Student: The target is a Roadblock/LAMTOR2 domain-containing protein from unclassified Nitrospirota.

Target sequence: MIFSEILKRIVDEEKDAMGIAIVGMDGIVVEERVVEHNIDLASISAEYSSVLKDIDRVSDSLKFGAVKELVVITDKAIILMKGINKDYFIIFAIRPDGNIGKGRFLIRRELPKLEKEL

Starting minibinder: SRRERLRRALREAIERILRAFAEEGGSEEARARAAARAGRAIEEILRELEVDHPFFRRDFEDLVANFLKEYGSKSIEEIVEEIVETLVRAV

Structure prediction before any mutation:
């Protein structure tokens, strides 16, 4: 399946990956790939999709337009969220000392393919 | 091959820039300058070799800047090769 192949490529090239998912703004998970079994990617996806939806609403009400990227850096994880289009986004959990620049780069590489399929 | 020409051009430019970064002591300011120089060089190389890609210059700058945070735990040679391979696989 093309989504699982895309997510696999990103994860295989980012050694600090903890998990990755394609999620709808409505909270529906399209595809996911778990790397570290000690994280709850489903909960991460559900909770952060709710946060992103709220932030998107605020940005729109302030006339800033759509949110392109949201990064949450915590003690135990970096949560990188990048918009695919107005309805879908990627959520990428990376270890806290991981290379977020590479994470952004890998998502950017795959973004045209995701935009075409979604 | 075109892919080998790309790899060679990227390696030469990135290695030169990153060795200058190391000679400047590897400071945060040196890292920012090296990332900016690398971003411009990568963009120019891809343009000259007519390589289509979805990236902005800022993406190349961010990639390099973050790899350079590993300087010390990794050698310049290791960082150069990781950046080059990442770029070649992406285009």
């Amino acid at each position: 399946m093309i989504f699982s192949e895309i997510l696999k490529r990103i994860v295989d090239e980012e050694k600090d990956a903890m998990g990755i998912a394609i999620v709808g703004m409505d909270g529906i998970v399209v595809e996911e790939r778990v790397v570290e079994h000690n994280i709850d990617l489903a909960s991460i996806s559900a909770e952060y999709s709710s946060v992103l939806k709220d932030i998107d609403r605020v940005s729109d009400s302030l006339k800033f337009g759509a949110v392109k990227e949201l990064v949450v850096i915590t003690d135990k994880a970096i949560i990188l969220m990048k918009g695919i289009n107005k309805d879908y986004f990627i959520i990428f959990a990376i270890r806290p000392d991981g290379n977020i620049g590479k994470g952004r780069f890998l998502i950017r590489r795959e973004l045209p393919k995701l935009e075409k399929e979604l | 091959s075109r892919r080998e020409r790309l790899r060679r051009a990227l390696r030469e430019a990135i290695e030169r820039i990153l060795r200058a970064f190391a000679e400047e002591g590897g400071s945060e300011e040196a890292r920012a300058r090296a990332a900016a120089r690398a971003g411009r060089a990568i963009e120019e190389i891809l343009r000259e070799l007519e390589v289509d890609h979805p990236f902005f210059r800022r993406d190349f700058e961010d990639l390099v800047a973050n790899f350079l945070k590993e300087y010390g735990s990794k050698s310049i040679e290791e960082i150069v090769e990781e950046i080059v391979e990442t770029l070649v696989r992406a285009v």

Tutor: All structures and binding changes here are computational predictions, not observations.

Student: The first design makes F55->M and R89->Y in the binder. Loop residue F55 rests against target F105, R108 and R109, while R89, in helix 4, forms a salt bridge with target E13. What happens?

Tutor: Computed binding goes down, so the starting design remains the parent. No reliable bound arrangement emerges. Losing either the aromatic ring or the salt bridge could be responsible.

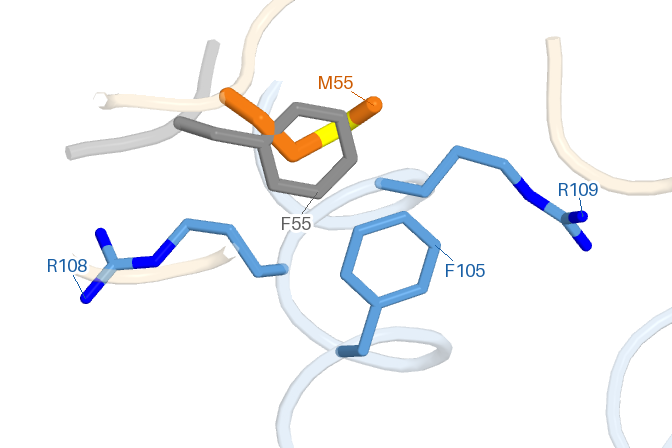
Binder change F55->M beside target F105, R108 and R109, with the old side chain gray, the new one orange and target residues blue. Throughout, dashed lines are the polar contacts of just the one model drawn; the text follows the consensus of the predictions, so the two can differ.

Student: What about P54->I with E70->Q? The binder's loop residue P54 touches target P112, and E70, in helix 3, grazes target K15 and N99.

Tutor: Computed binding goes up, making this the parent. I54 contacts target R109 and P112, with a backbone hydrogen bond to R108, while Q70 only skims the surface. An unfavorable pairing of binder K74 with target K15 also disappears. Replacing proline may free the loop to fit better, though either change could contribute.

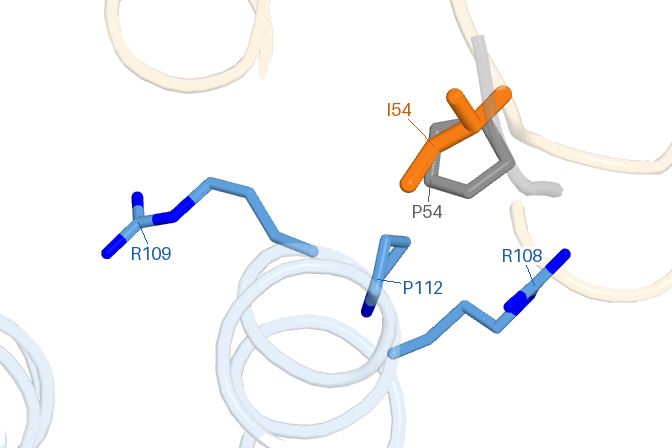
P54->I beside target R108, R109 and P112.

Student: And F55->V alone, replacing the ring that lies against target F105, R108 and R109?

Tutor: That sends computed binding sharply down, with no dependable placement of the binder. Valine is probably too short to span those side chains. F55 stays.

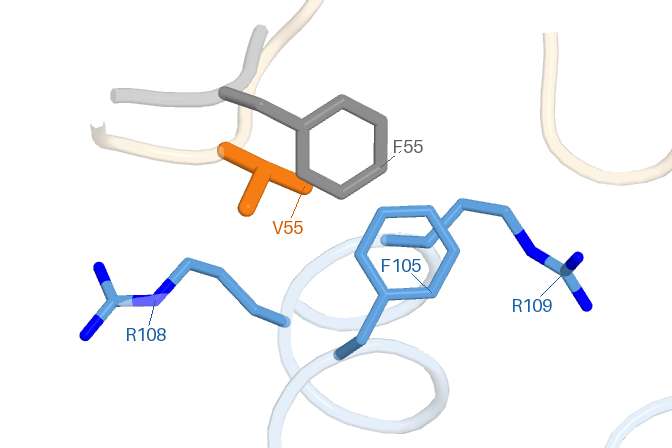
F55->V beside target F105, R108 and R109.

Student: In helix 3, binder N66 sits against target G101. How does N66->S fare?

Tutor: Computed binding goes up, and the change is kept. S66 still touches target G101 and adds hydrogen bonds to its backbone and to target N99. Glycine leaves the backbone accessible, which seems to suit a small polar partner.

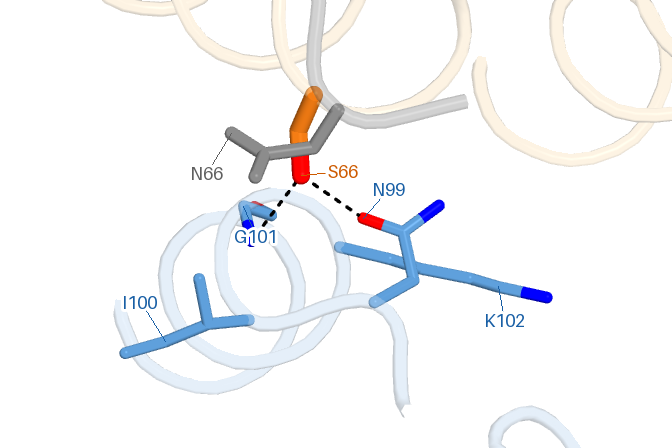
N66->S beside target N99, I100, G101 and K102.

Student: Next come D59->Y and F67->E, both in helix 3. D59 touches target F105 and forms a salt bridge with R108, and F67 leans on target K102.

Tutor: Computed binding goes far down, and the parent stands. The complex is too uncertain to read contacts from. Tyrosine gives up the charge pairing and glutamate removes a hydrophobic surface, so either might hurt.

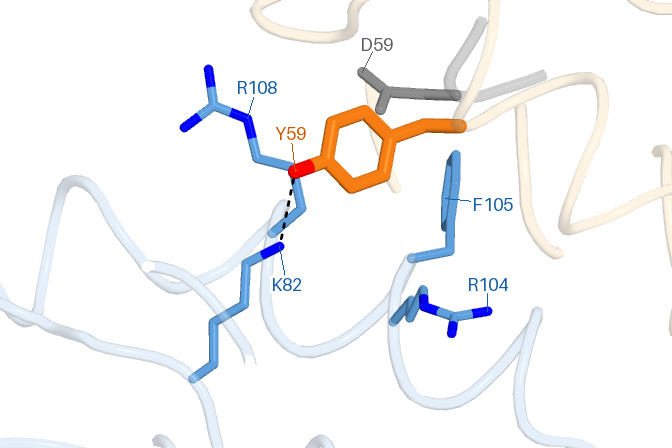
D59->Y beside target R104, F105 and R108.

Student: What of F67->H with T86->E? Binder F67 contacts target K102, and T86, in helix 4, contacts target F105.

Tutor: Down steeply goes computed binding, without a convincing docked structure, so neither is kept. A charge beside the target's F105 ring may be costly, but histidine could share the blame.

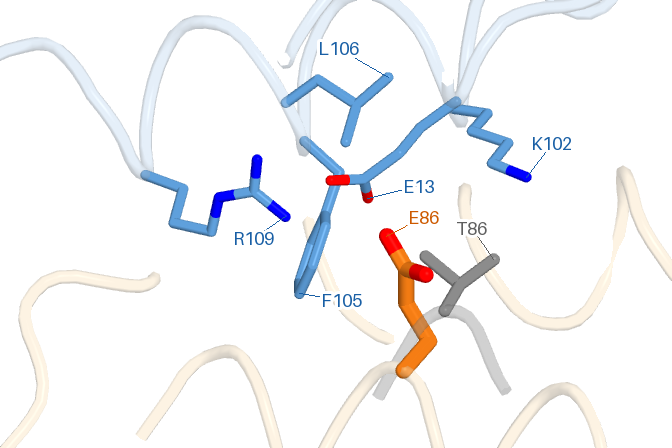
T86->E beside target K102, F105, L106 and R109.

Student: Back in the binder's loop, I54 lies against target R109 and P112. What does I54->V do?

Tutor: It takes computed binding up and gives a new parent. V54 keeps both contacts, and binder D59 now also nestles against target R108. A smaller branched side chain apparently suffices and may let its neighbors settle closer.

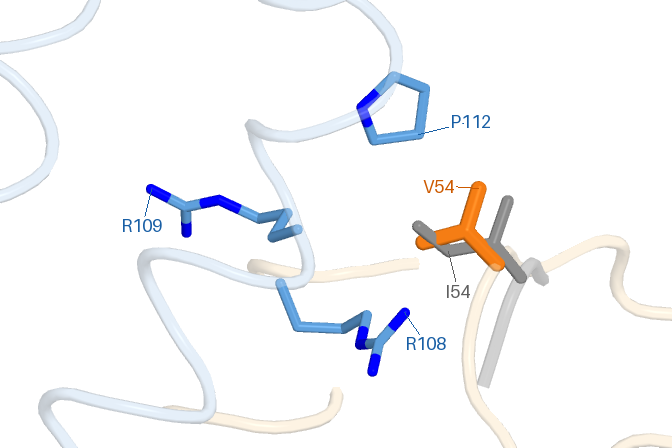
I54->V beside target R108, R109 and P112.

Student: Binder L63, in helix 3, meets target K102 and F105. What about L63->F?

Tutor: Computed binding goes down a long way, so the parent is unchanged. F63 reaches the same residues, but binder D59 loses target F105, and binder S66 loses its hydrogen bond to the target's G101 backbone. In these surroundings, the larger ring may push the helix out of position.

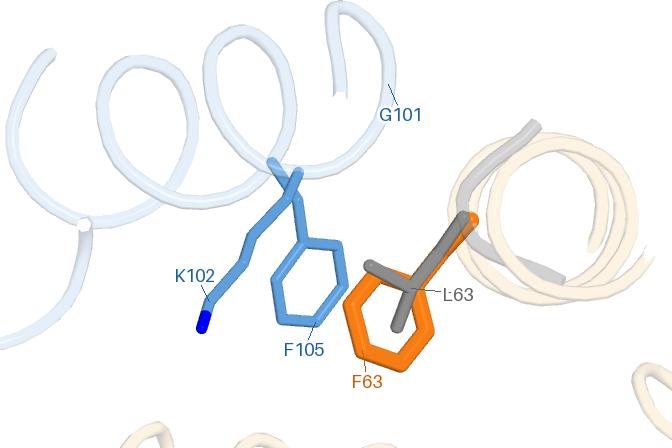
L63->F beside target G101, K102 and F105.

Student: And S66->M? That serine hydrogen-bonds to target N99 and the backbone of G101.

Tutor: Computed binding goes sharply down, and serine stays. M66 touches target I100 and G101 but makes neither hydrogen bond. Added nonpolar contact seems a poor trade here.

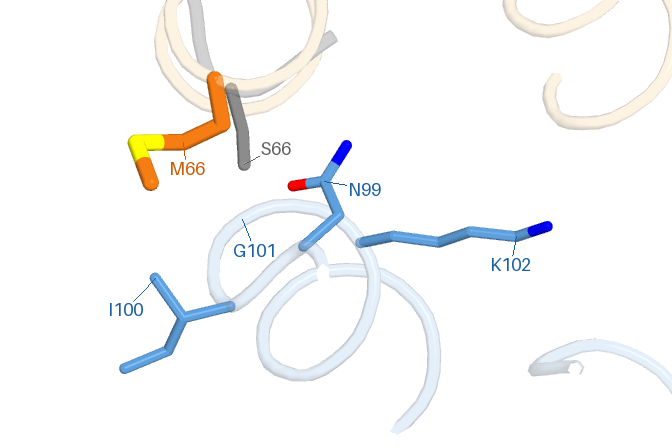
S66->M beside target N99, I100 and G101.

Student: Suppose helix 3 takes D59->W and D62->T. D59 lies against target F105 and R108, pairing with the arginine's charge, while D62 only brushes target G101.

Tutor: The pair drives computed binding far down and is dropped. No trustworthy binding position is found. As with tyrosine, a bulky neutral ring may fit poorly at 59, though neither appears as a lone change.

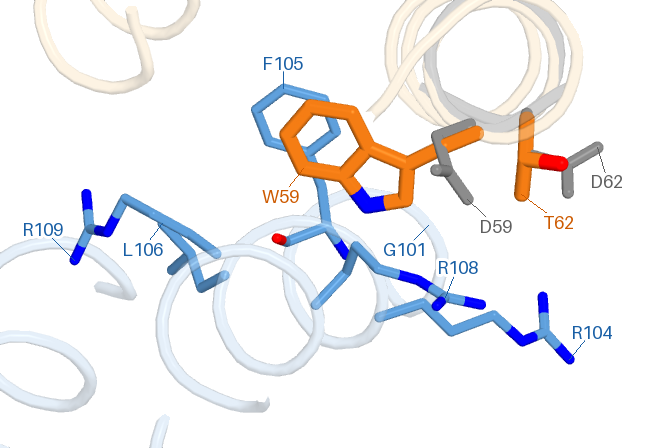
D59->W and D62->T laid onto the parent's pose, near target G101, R104, F105 and R108.

Student: What about L63->F together with F67->S? Binder L63 touches target K102 and F105, and binder F67 also touches that lysine.

Tutor: Computed binding goes up, and both enter the parent. F63 retains leucine's partners, S67 hydrogen-bonds to target N99, and binder E82 gains a salt bridge with target K102. Since L63->F alone does much worse in the same parent, F67->S makes the difference when F63 is present. Removing a ring one helical turn away plausibly makes room for the new one. How serine would do alone is unknown.

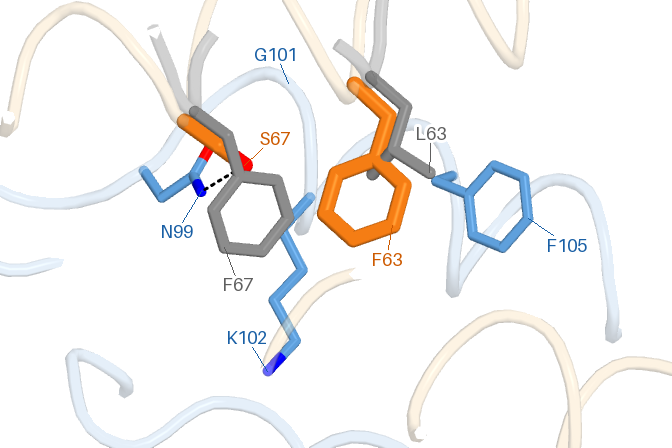
L63->F and F67->S beside target N99, G101, K102 and F105.

Student: Then F63->Q with Q70->H? F63 rests on target K102 and F105, and Q70 has only glancing contact with target D16 and the loop from D97 to N99.

Tutor: Computed binding goes down heavily, and the parent holds. The binder's placement becomes uncertain. Losing hydrophobic contact at 63 is a likely cause, although the histidine's effect cannot be separated.

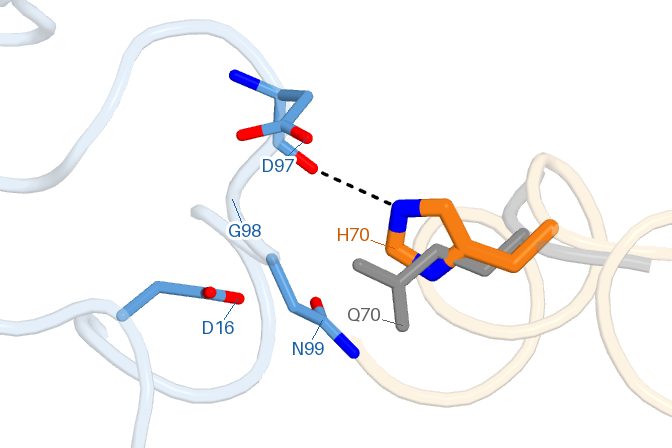
Q70->H beside target D16, D97, G98 and N99.

Student: How about D59->E and S73->K? In this parent, D59 only grazes target F105 and R108, and loop residue S73 has no lasting target contact.

Tutor: With these, computed binding goes down, so neither is carried forward. E59 contacts both target residues and forms a salt bridge with R108. However, binder V54 loses its hydrogen bond to target R108 and its contact with P112, and binder F55 loses target F105. The longer acid may gain its contacts at the loop's expense.

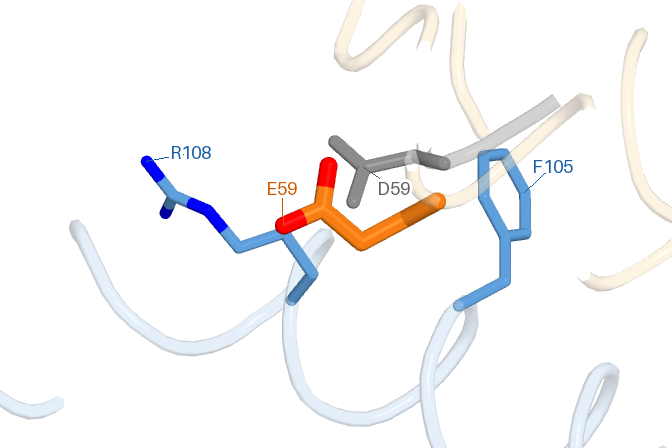
D59->E beside target F105 and R108.

Student: Binder R31, in helix 2, makes no consistent contact with the target. What follows from R31->A?

Tutor: Computed binding goes far down, and R31 stays. Alanine makes no steady contact either, yet binder V54 and F55 lose the same interactions as in the previous design. The contacts don't explain this distant effect, though arginine might support the binder's fold.

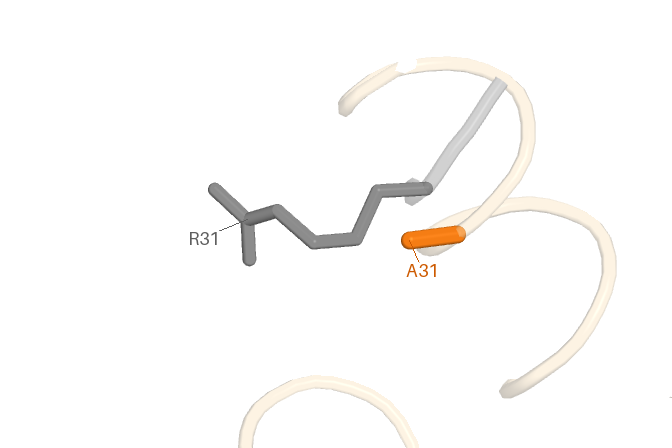
R31->A, with no target residue close enough to draw.

Student: And S73->K by itself, at that loop serine with no regular target partner?

Tutor: Computed binding is about level, so the parent is retained. K73 forms a salt bridge with target D97 and a hydrogen bond to its backbone, perhaps too exposed to water to add much. This points to D59->E as the likelier problem in the earlier pair.

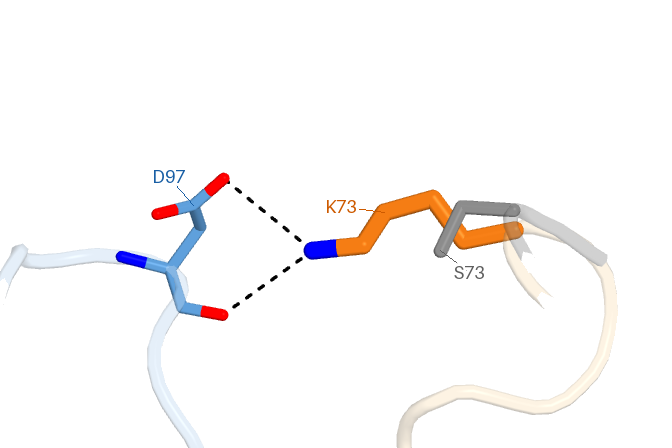
S73->K beside target D97.

Student: What about E43->A with D59->E? Binder E43, in helix 2, has no stable target contact, and D59 lightly touches target F105 and R108.

Tutor: Computed binding goes down sharply, and both are discarded. E59 lies against those two residues, but binder V54 again loses its hold on target R108 and P112, and binder F55 loses target R109. That fits glutamate disturbing the loop, although E43->A may add its own cost.

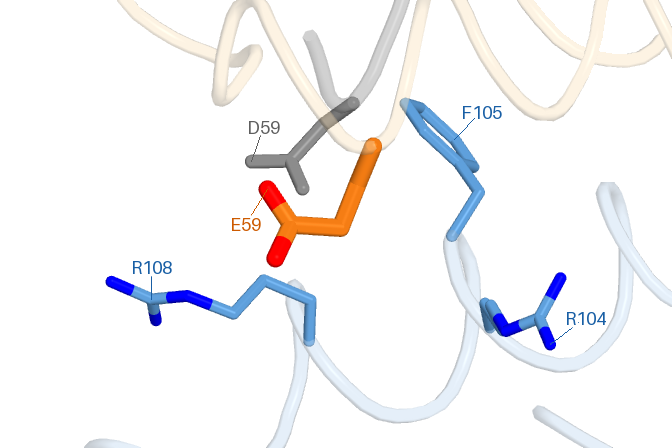
D59->E beside target R104, F105 and R108.

Student: Which design is best overall?

Tutor: The one carrying P54->V, L63->F, N66->S, F67->S and E70->Q. Its computed binding is far above the start, and its interface is predicted with confidence.

Its sequence: SRRERLRRALREAIERILRAFAEEGGSEEARARAAARAGRAIEEILRELEVDHVFFRRDFEDFVASSLKQYGSKSIEEIVEEIVETLVRAV

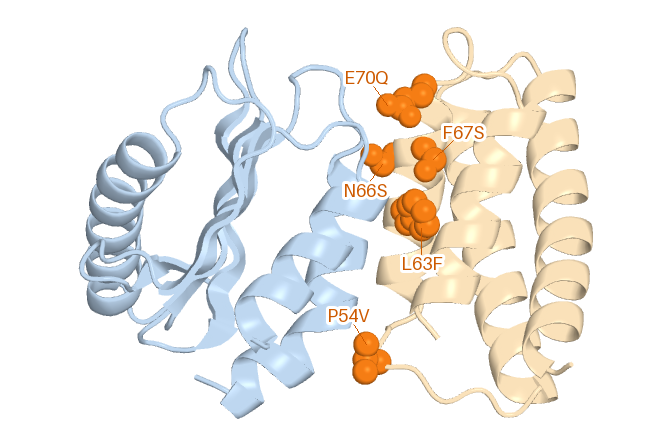
The final complex, with the target pale blue, the binder pale orange and side chains that differ from the start as orange spheres.

Student: So what does this target want from a binder?

Tutor: The predictions favor a largely hydrophobic cover over target F105, supplied by binder F55, F60, F63, T86, L87 and A90. In the binder's loop, they favor an aromatic ring at 55, reaching target R108 and R109, and a compact branched residue at 54, touching target P112 with a backbone hydrogen bond to R108.

Near target N99 and G101, they favor small hydrogen-bonding side chains at binder 66 and 67, and phenylalanine at 63 pays off only alongside serine at 67. An acid at binder 82 complements target K102, though that rests on the modelled contact alone.

They argue against shrinking binder 55, putting a long nonpolar residue at 66, placing large rings at both 63 and 67, or removing R31. Every design that enlarges binder D59 also fares worse, though always with a second change. An extra salt bridge need not raise computed binding, especially when the loop at 54 and 55 loses contact in exchange.